Client: What are the target and the starting design?

Consultant: The target is the terminase small subunit from Mycobacteriales, possibly just one domain of it, and the binder is an 84-residue minibinder. All structures and binding outcomes here are computed predictions, not measurements.

Client: Here is the target sequence: MPRGLGTEGQKLWKGIVGEFDLGAEPHKVRILSDACATADVIKRLDDAARKAPLTVKGSMGQEVINPLIAQAQTARGQLAQLLGRLNFAGQDDD

And the starting binder: DRSERRIRFVLKLAILLLEALVEDYGDLFSNVFRRAANDDDDDDDDAESISYILDYLFSSFFDNVENILDFLVNAIEAIREEER

Predicted complex (target, then binder):
Amino acid sequence: MPRGLGTEGQKLWKGIVGEFDLGAEPHKVRILSDACATADVIKRLDDAARKAPLTVKGSMGQEVINPLIAQAQTARGQLAQLLGRLNFAGQDDD
Amino acid sequence: DRSERRIRFVLKLAILLLEALVEDYGDLFSNVFRRAANDDDDDDDDAESISYILDYLFSSFFDNVENILDFLVNAIEAIREEER
């Protein structure tokens, strides 16, 4: 398990390696590590956004969604994409 | 058997992602409604801002639900196709 994972990253790591053996596939281990780190980033962004305003002023004075909220939603999309790249059906014994 | 176990795991993972999403957006929507409730002493532009925020939150919520469902469906189809 990569060092430095927070609570959310560790939960995701343990869940996946408990069901899938990734030892022979280092690229999938890298993808899983990135997914776990992304889960931690989402948690940090959500926690920060809870303490910040929902919107900020844009460059033209218009009200826009706080970048912390927007980046959290982008990271959620990235997490789903990373999990999709693990290709759970690509296990060698099936 | 193995394919069935993998499908259950992928489903469990999708449910965990969805639960986290719902919890997060629940907090965001509560924040919006709290802002709306505290807007009694402010002007009309806050109502327009709340509408904008709600539109963003609903749109991004359903986009993320779609991403999770796409992951789930594609993973299940791949597992079933390998089984044949």

How does it sit?

Consultant: Two helices lie against the target. In the first, F9 rests among target G15, I16, E19, F20 and F88, while D24, D27 and R35 form salt bridges with target R76, R50 and E63. In the second, Y52, I53 and Y56 gather around target I65, and F71 meets target L83 and F88. Residues not marked "target" are the binder's, and each mutant is compared with the parent, the best design so far.

Client: How would binding shift if the binder took on D24H and E82A?

Consultant: It is predicted to strengthen, so this mutant becomes the parent. D24 paired with target R76 but crowded the like charge of target D46. H24 hydrogen-bonds to that aspartate and still touches the arginine, while A82 settles against target A89. Relief of repulsion is plausible, though either replacement could be responsible.

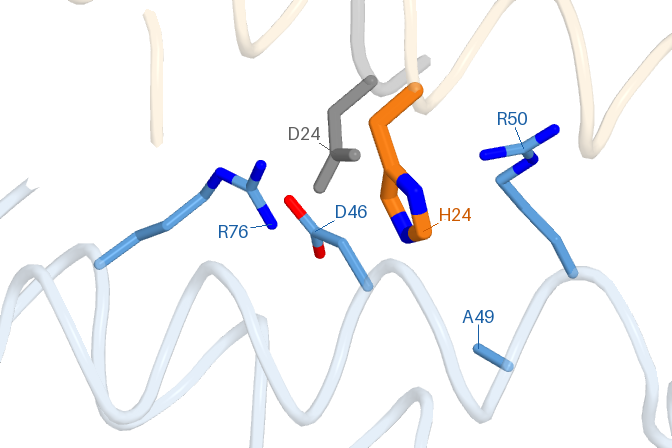
D24H beside target D46 and R76, with the old side chain gray, the new one orange and target residues blue. Only one of the repeated predictions is pictured each time, with dashes for its possible hydrogen bonds; some don't hold up in repeat predictions, and the text doesn't count them.

Client: Would I53Q be worth keeping?

Consultant: No, predicted binding declines. I53 lay against target L54, T55 and I65. Glutamine gains a hydrogen bond to target E63 but leaves target I65, and the R35 salt bridge and Y52's backbone hydrogen bond disappear. This strand surface seems to prefer a nonpolar partner.

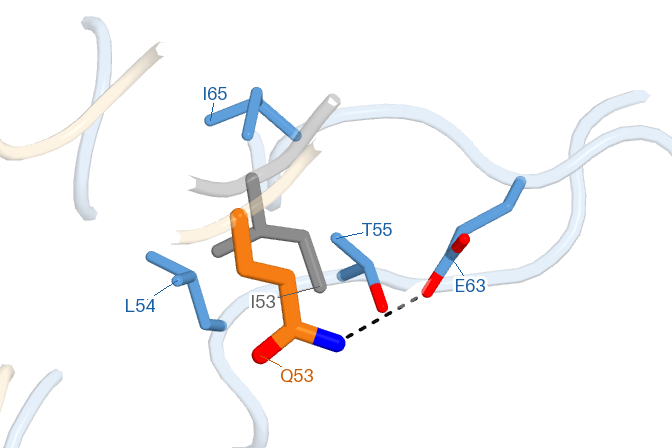
I53Q with target L54, T55, E63 and I65.

Client: Choose one label for A20D with N31K: beneficial, detrimental or neutral.

Consultant: Beneficial in the model, and both carry forward. A20 only grazed target R76, whereas D20 forms a salt bridge with it, despite lying near target D46. K31 keeps the asparagine's contact with target L54 and reaches the backbone of target A49, R50 and A52. Exposed carbonyls at a helix end suit lysine, though the credit can't be divided.

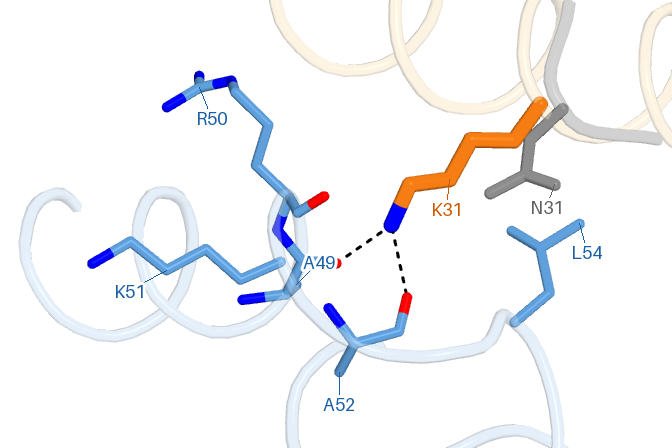
N31K with target A49, R50, A52 and L54.

Client: Is R6K with S60D a neutral change?

Consultant: No, it is predicted to be detrimental. K6 stays against target F20 but loses the arginine's hydrogen bond to the target F88 backbone. D60 adds a hydrogen bond to target Q73, which the serine simply touched. The lost bond or the new charge could be the cost.

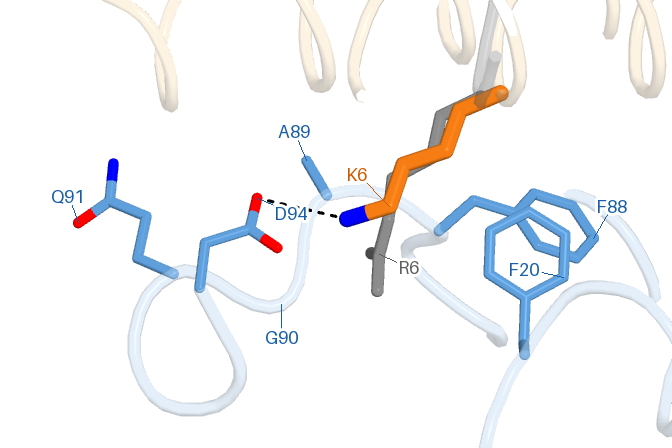
R6K with target F20, F88 and A89.

Client: Is F71Y tolerated without loss of affinity?

Consultant: Yes, predicted affinity holds about level, so the parent stays. The ring keeps target L83 and G84 but leaves target F88, which N74 and A78 now touch, perhaps in compensation.

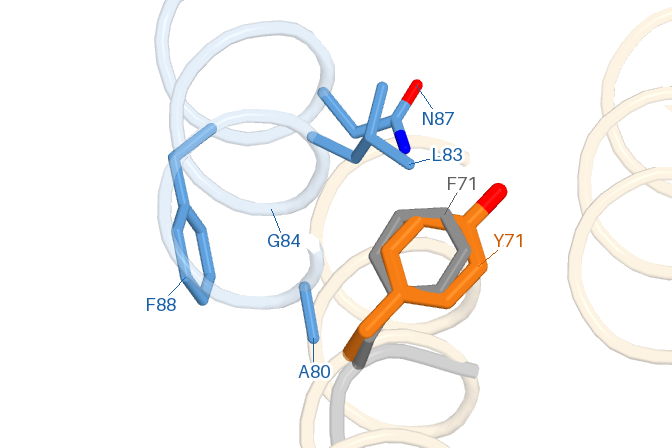
F71Y with target L83, G84 and F88.

Client: What happens to binding with Y56L and A82M?

Consultant: It would likely weaken. Both new side chains keep their partners, target I65 and A89 respectively. Elsewhere Y25 gains a hydrogen bond to target Q73, while H24, K31 and Y52 each give up some contact. These scattered shifts don't single out a cause.

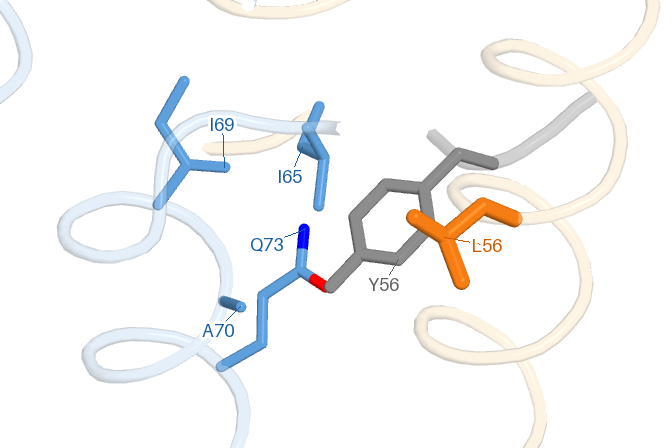
Y56L with target I65, I69, A70 and Q73.

Client: If F9Y were adopted, would it be worth keeping?

Consultant: Not especially; predicted binding hardly changes. Tyrosine keeps the phenylalanine's seat among target G15, I16, E19 and F20, though it loses target F88. The site apparently has room for a hydroxyl without rewarding it.

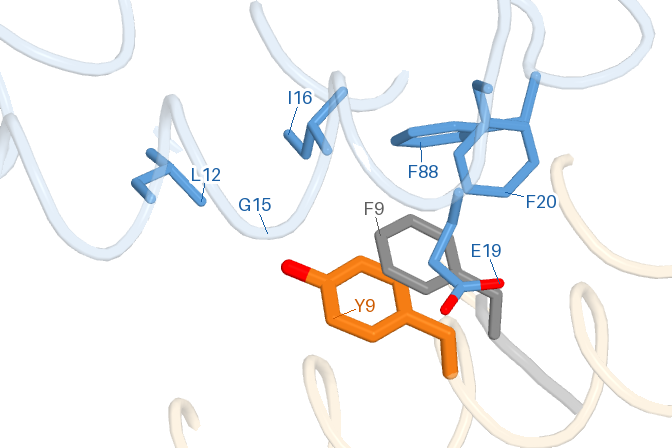
F9Y with target G15, I16, E19, F20 and F88.

Client: Which label fits F9W with Y56E?

Consultant: Detrimental, by prediction. The larger W9 trades target G15 and F88 for target L86 and N87, and V10 also loses target F88. E56 still touches target I65, but sets a charge against a hydrocarbon side chain. Both mutants lacking Y56 do worse, which hints that its ring matters, though neither isolates it.

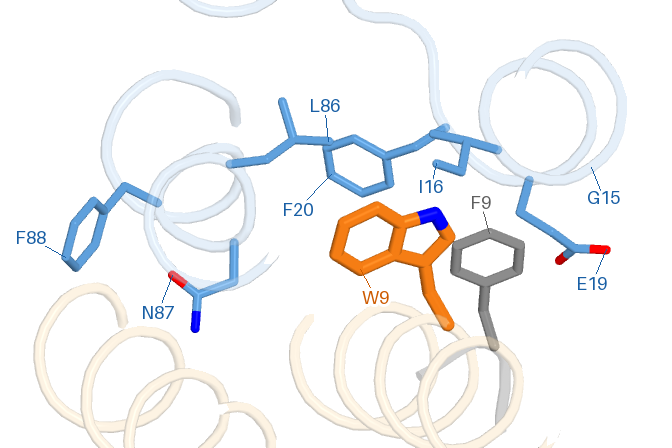
F9W with target I16, F20, L86, N87 and F88.

Client: Is H24S neutral for binding?

Consultant: Yes, it is modelled as neutral. Serine gives up the hydrogen bond to target D46 and bonds to target Q73 and R76 instead. Histidine itself therefore seems dispensable here.

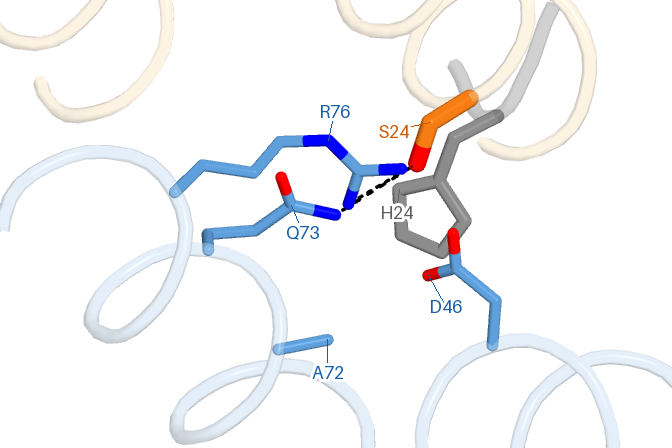
H24S with target D46, Q73 and R76.

Client: Is affinity preserved when H24S comes with D63Q?

Consultant: Yes, expected affinity is about the same. This time S24 only skims target D46 and R76, and position 63 stays on the fringe of target Q73. Even the hydrogen bond from position 24 appears optional.

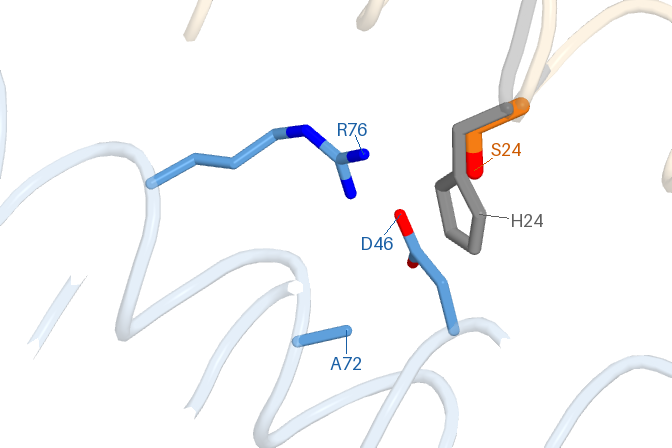
H24S with target D46, A72 and R76.

Client: How would binding respond to R6N?

Consultant: It would probably strengthen, and this mutant is the new parent. Like arginine, asparagine touches target F20 and hydrogen-bonds to the target F88 backbone, so the contacts don't explain the gain. A shorter side chain may lose less freedom in making that bond, which lysine failed to make.

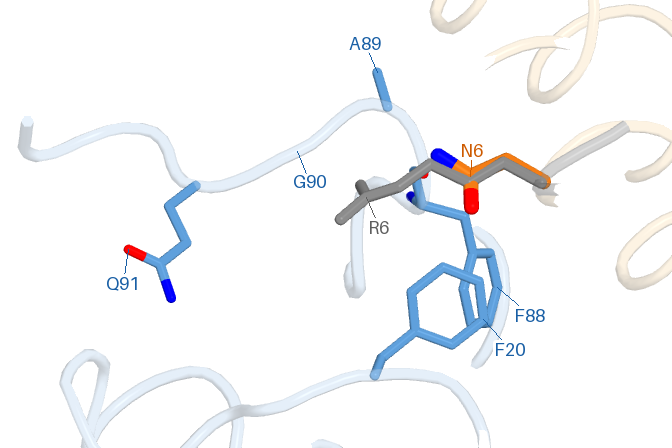
R6N with target F20, F88 and A89.

Client: Would Y52M and F71Q be worth adopting?

Consultant: No, computed binding falls. M52 touches target E63 and I65, but loses target V64 and the tyrosine's hydrogen bond to the target I65 backbone. Q71 leaves target L83, G84 and F88 for target A80 and Q81. Each replacement takes a ring off a largely nonpolar surface, so either could hurt.

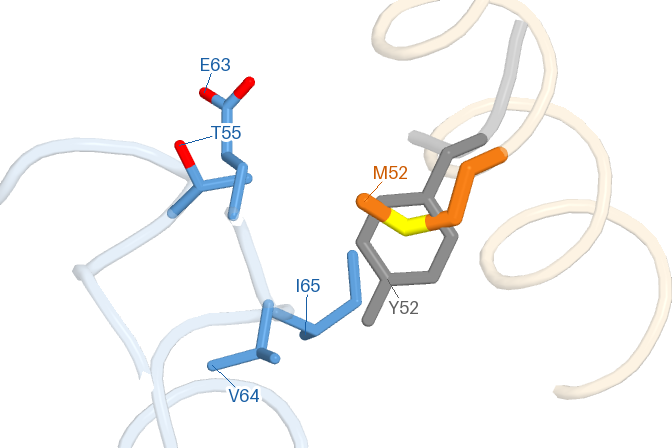
Y52M with target E63, V64 and I65.

Client: How would you label D20L with L28T?

Consultant: Strongly detrimental in the prediction. L20 cannot form the salt bridge with target R76, and the smaller, more polar T28 loses the leucine's contact with target I69. V32 also comes away from target L54. Losing a charge pair and nonpolar contact together may explain the large drop.

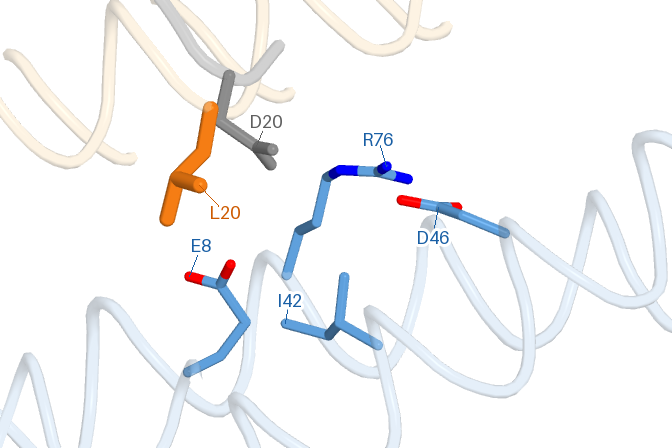
D20L with target E8, I42, D46 and R76.

Client: Are N67Q and A78S neutral together?

Consultant: No, they are predicted to be beneficial, and both join the parent. Before and after, position 67 only brushes target G77 and A80, and position 78 target N87 and A89. N64 gains a hydrogen bond to the target Q73 backbone, while I53 loses target L54 and A82 loses target A89. Any benefit looks indirect.

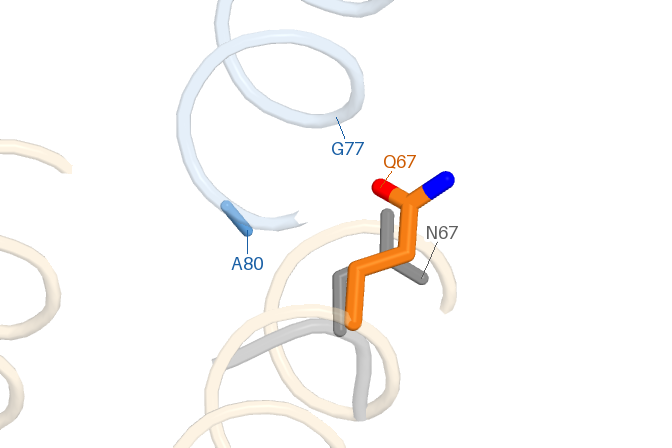
N67Q with target G77 and A80.

Client: Does the binder tolerate H24S with S49T?

Consultant: Yes, with predicted affinity essentially unchanged, so the parent stands. S24 keeps the hydrogen bond to target D46. T49 touches target E63 without the serine's hydrogen bond, suggesting that bond isn't essential.

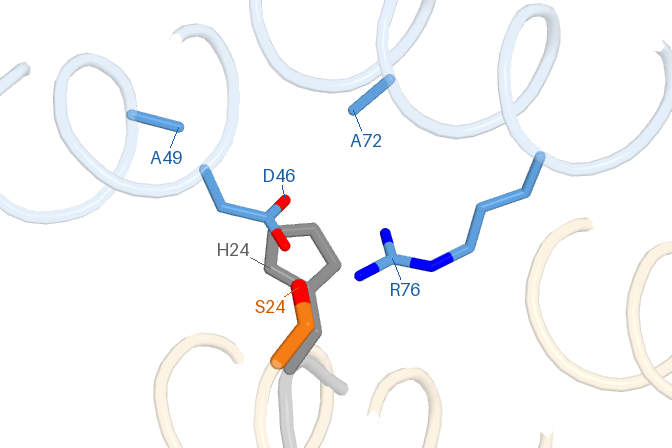
H24S with target D46, A49 and R76.

Client: How would binding move with S60A and E77R?

Consultant: It would probably not shift. Alanine meets target Q73 as serine did, so the hydroxyl seems unnecessary. Position 77 has no lasting target contact with either charge.

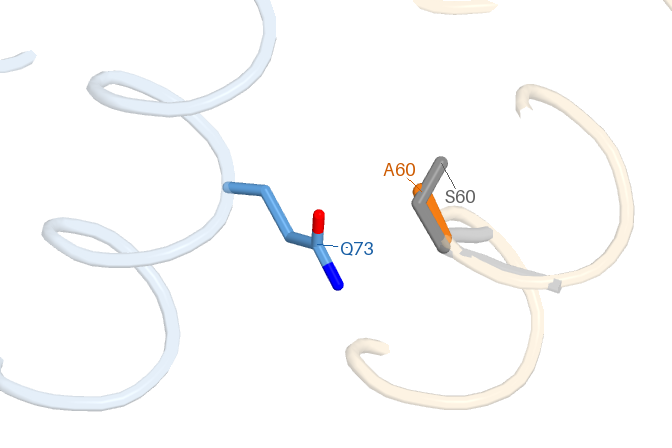
S60A with target Q73.

Client: Should the design keep K31D and N64S?

Consultant: No, modelled binding declines. D31 still touches target L54 but cannot donate the lysine's hydrogen bonds to the backbone of target A49, R50 and A52. The shorter S64 loses target R76 and the bond to the target Q73 backbone. Both losses plausibly contribute.

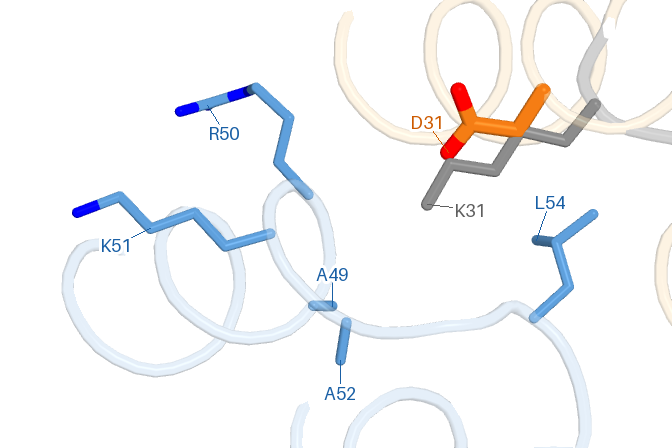
K31D with target A49, R50, A52 and L54.

Client: Is L21T beneficial, detrimental or neutral?

Consultant: Neutral, as computed. Both side chains sit at the very edge of target R76, so there seems little to lose.

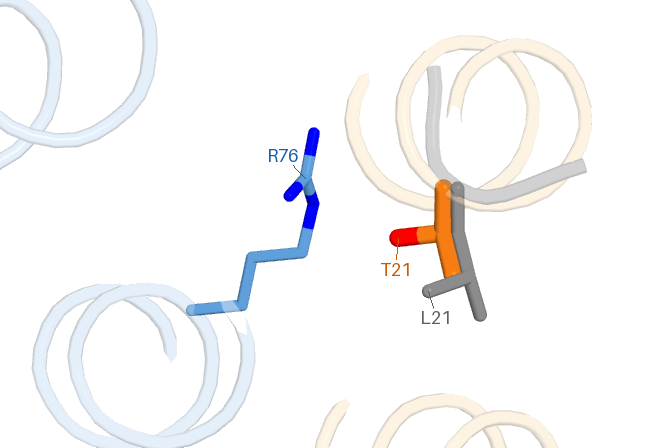
L21T with target R76.

Client: Is L16E with H24S a neutral change?

Consultant: Yes, neutral by prediction, and the parent is retained. Neither L16 nor E16 engages the target consistently. S24 again bonds to target D46, and L21 moves against target R76 as the histidine's contact goes.

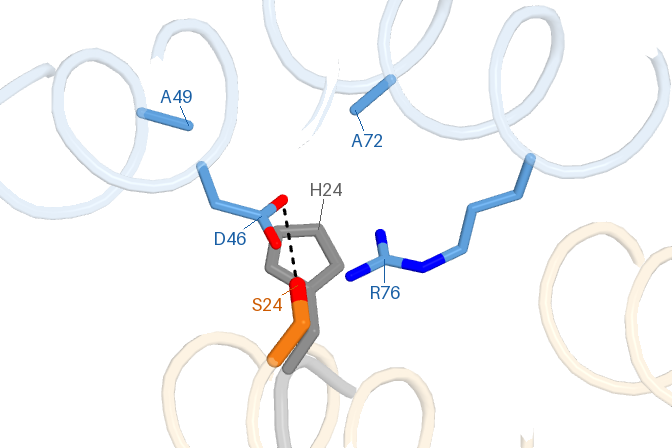
H24S with target D46, A49, A72 and R76.

Client: Which design comes out best overall?

Consultant: The one carrying R6N, A20D, D24H, N31K, N67Q, A78S and E82A. It is predicted to bind far better than the start, with a confidently modelled interface.

Its sequence is: DRSERNIRFVLKLAILLLEDLVEHYGDLFSKVFRRAANDDDDDDDDAESISYILDYLFSSFFDNVEQILDFLVNAIESIREAER

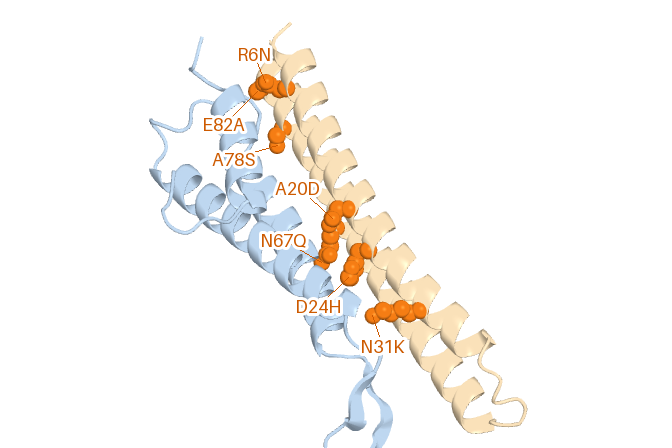
The final complex, with the target pale blue, the binder pale orange and side chains that differ from the start as orange spheres.

Client: So what does this target want from a binder?

Consultant: The predictions favor nonpolar cover at several patches: phenylalanine or tyrosine at 9 by target I16 and F20, and at 71 by target L83; Y52, I53 and Y56 around target I65; and L28 against target I69.

Between those patches, they favor well-placed polar groups: an acid at 20 for target R76, and uncharged histidine or serine at 24 beside target D46. Target backbone is a useful partner too, reached by lysine at 31 and asparagines at 6 and 64. Q67 and S78 are favored as a pair, for unclear reasons, while positions 16, 21 and 77 look permissive.

They disfavor glutamine at 53, and mutants that remove the rings at 52, 56 or 71 or replace K31 and N64. Above all, they warn against losing D20 and L28 together. Most of that evidence comes from paired replacements, so the case for any single position is less certain.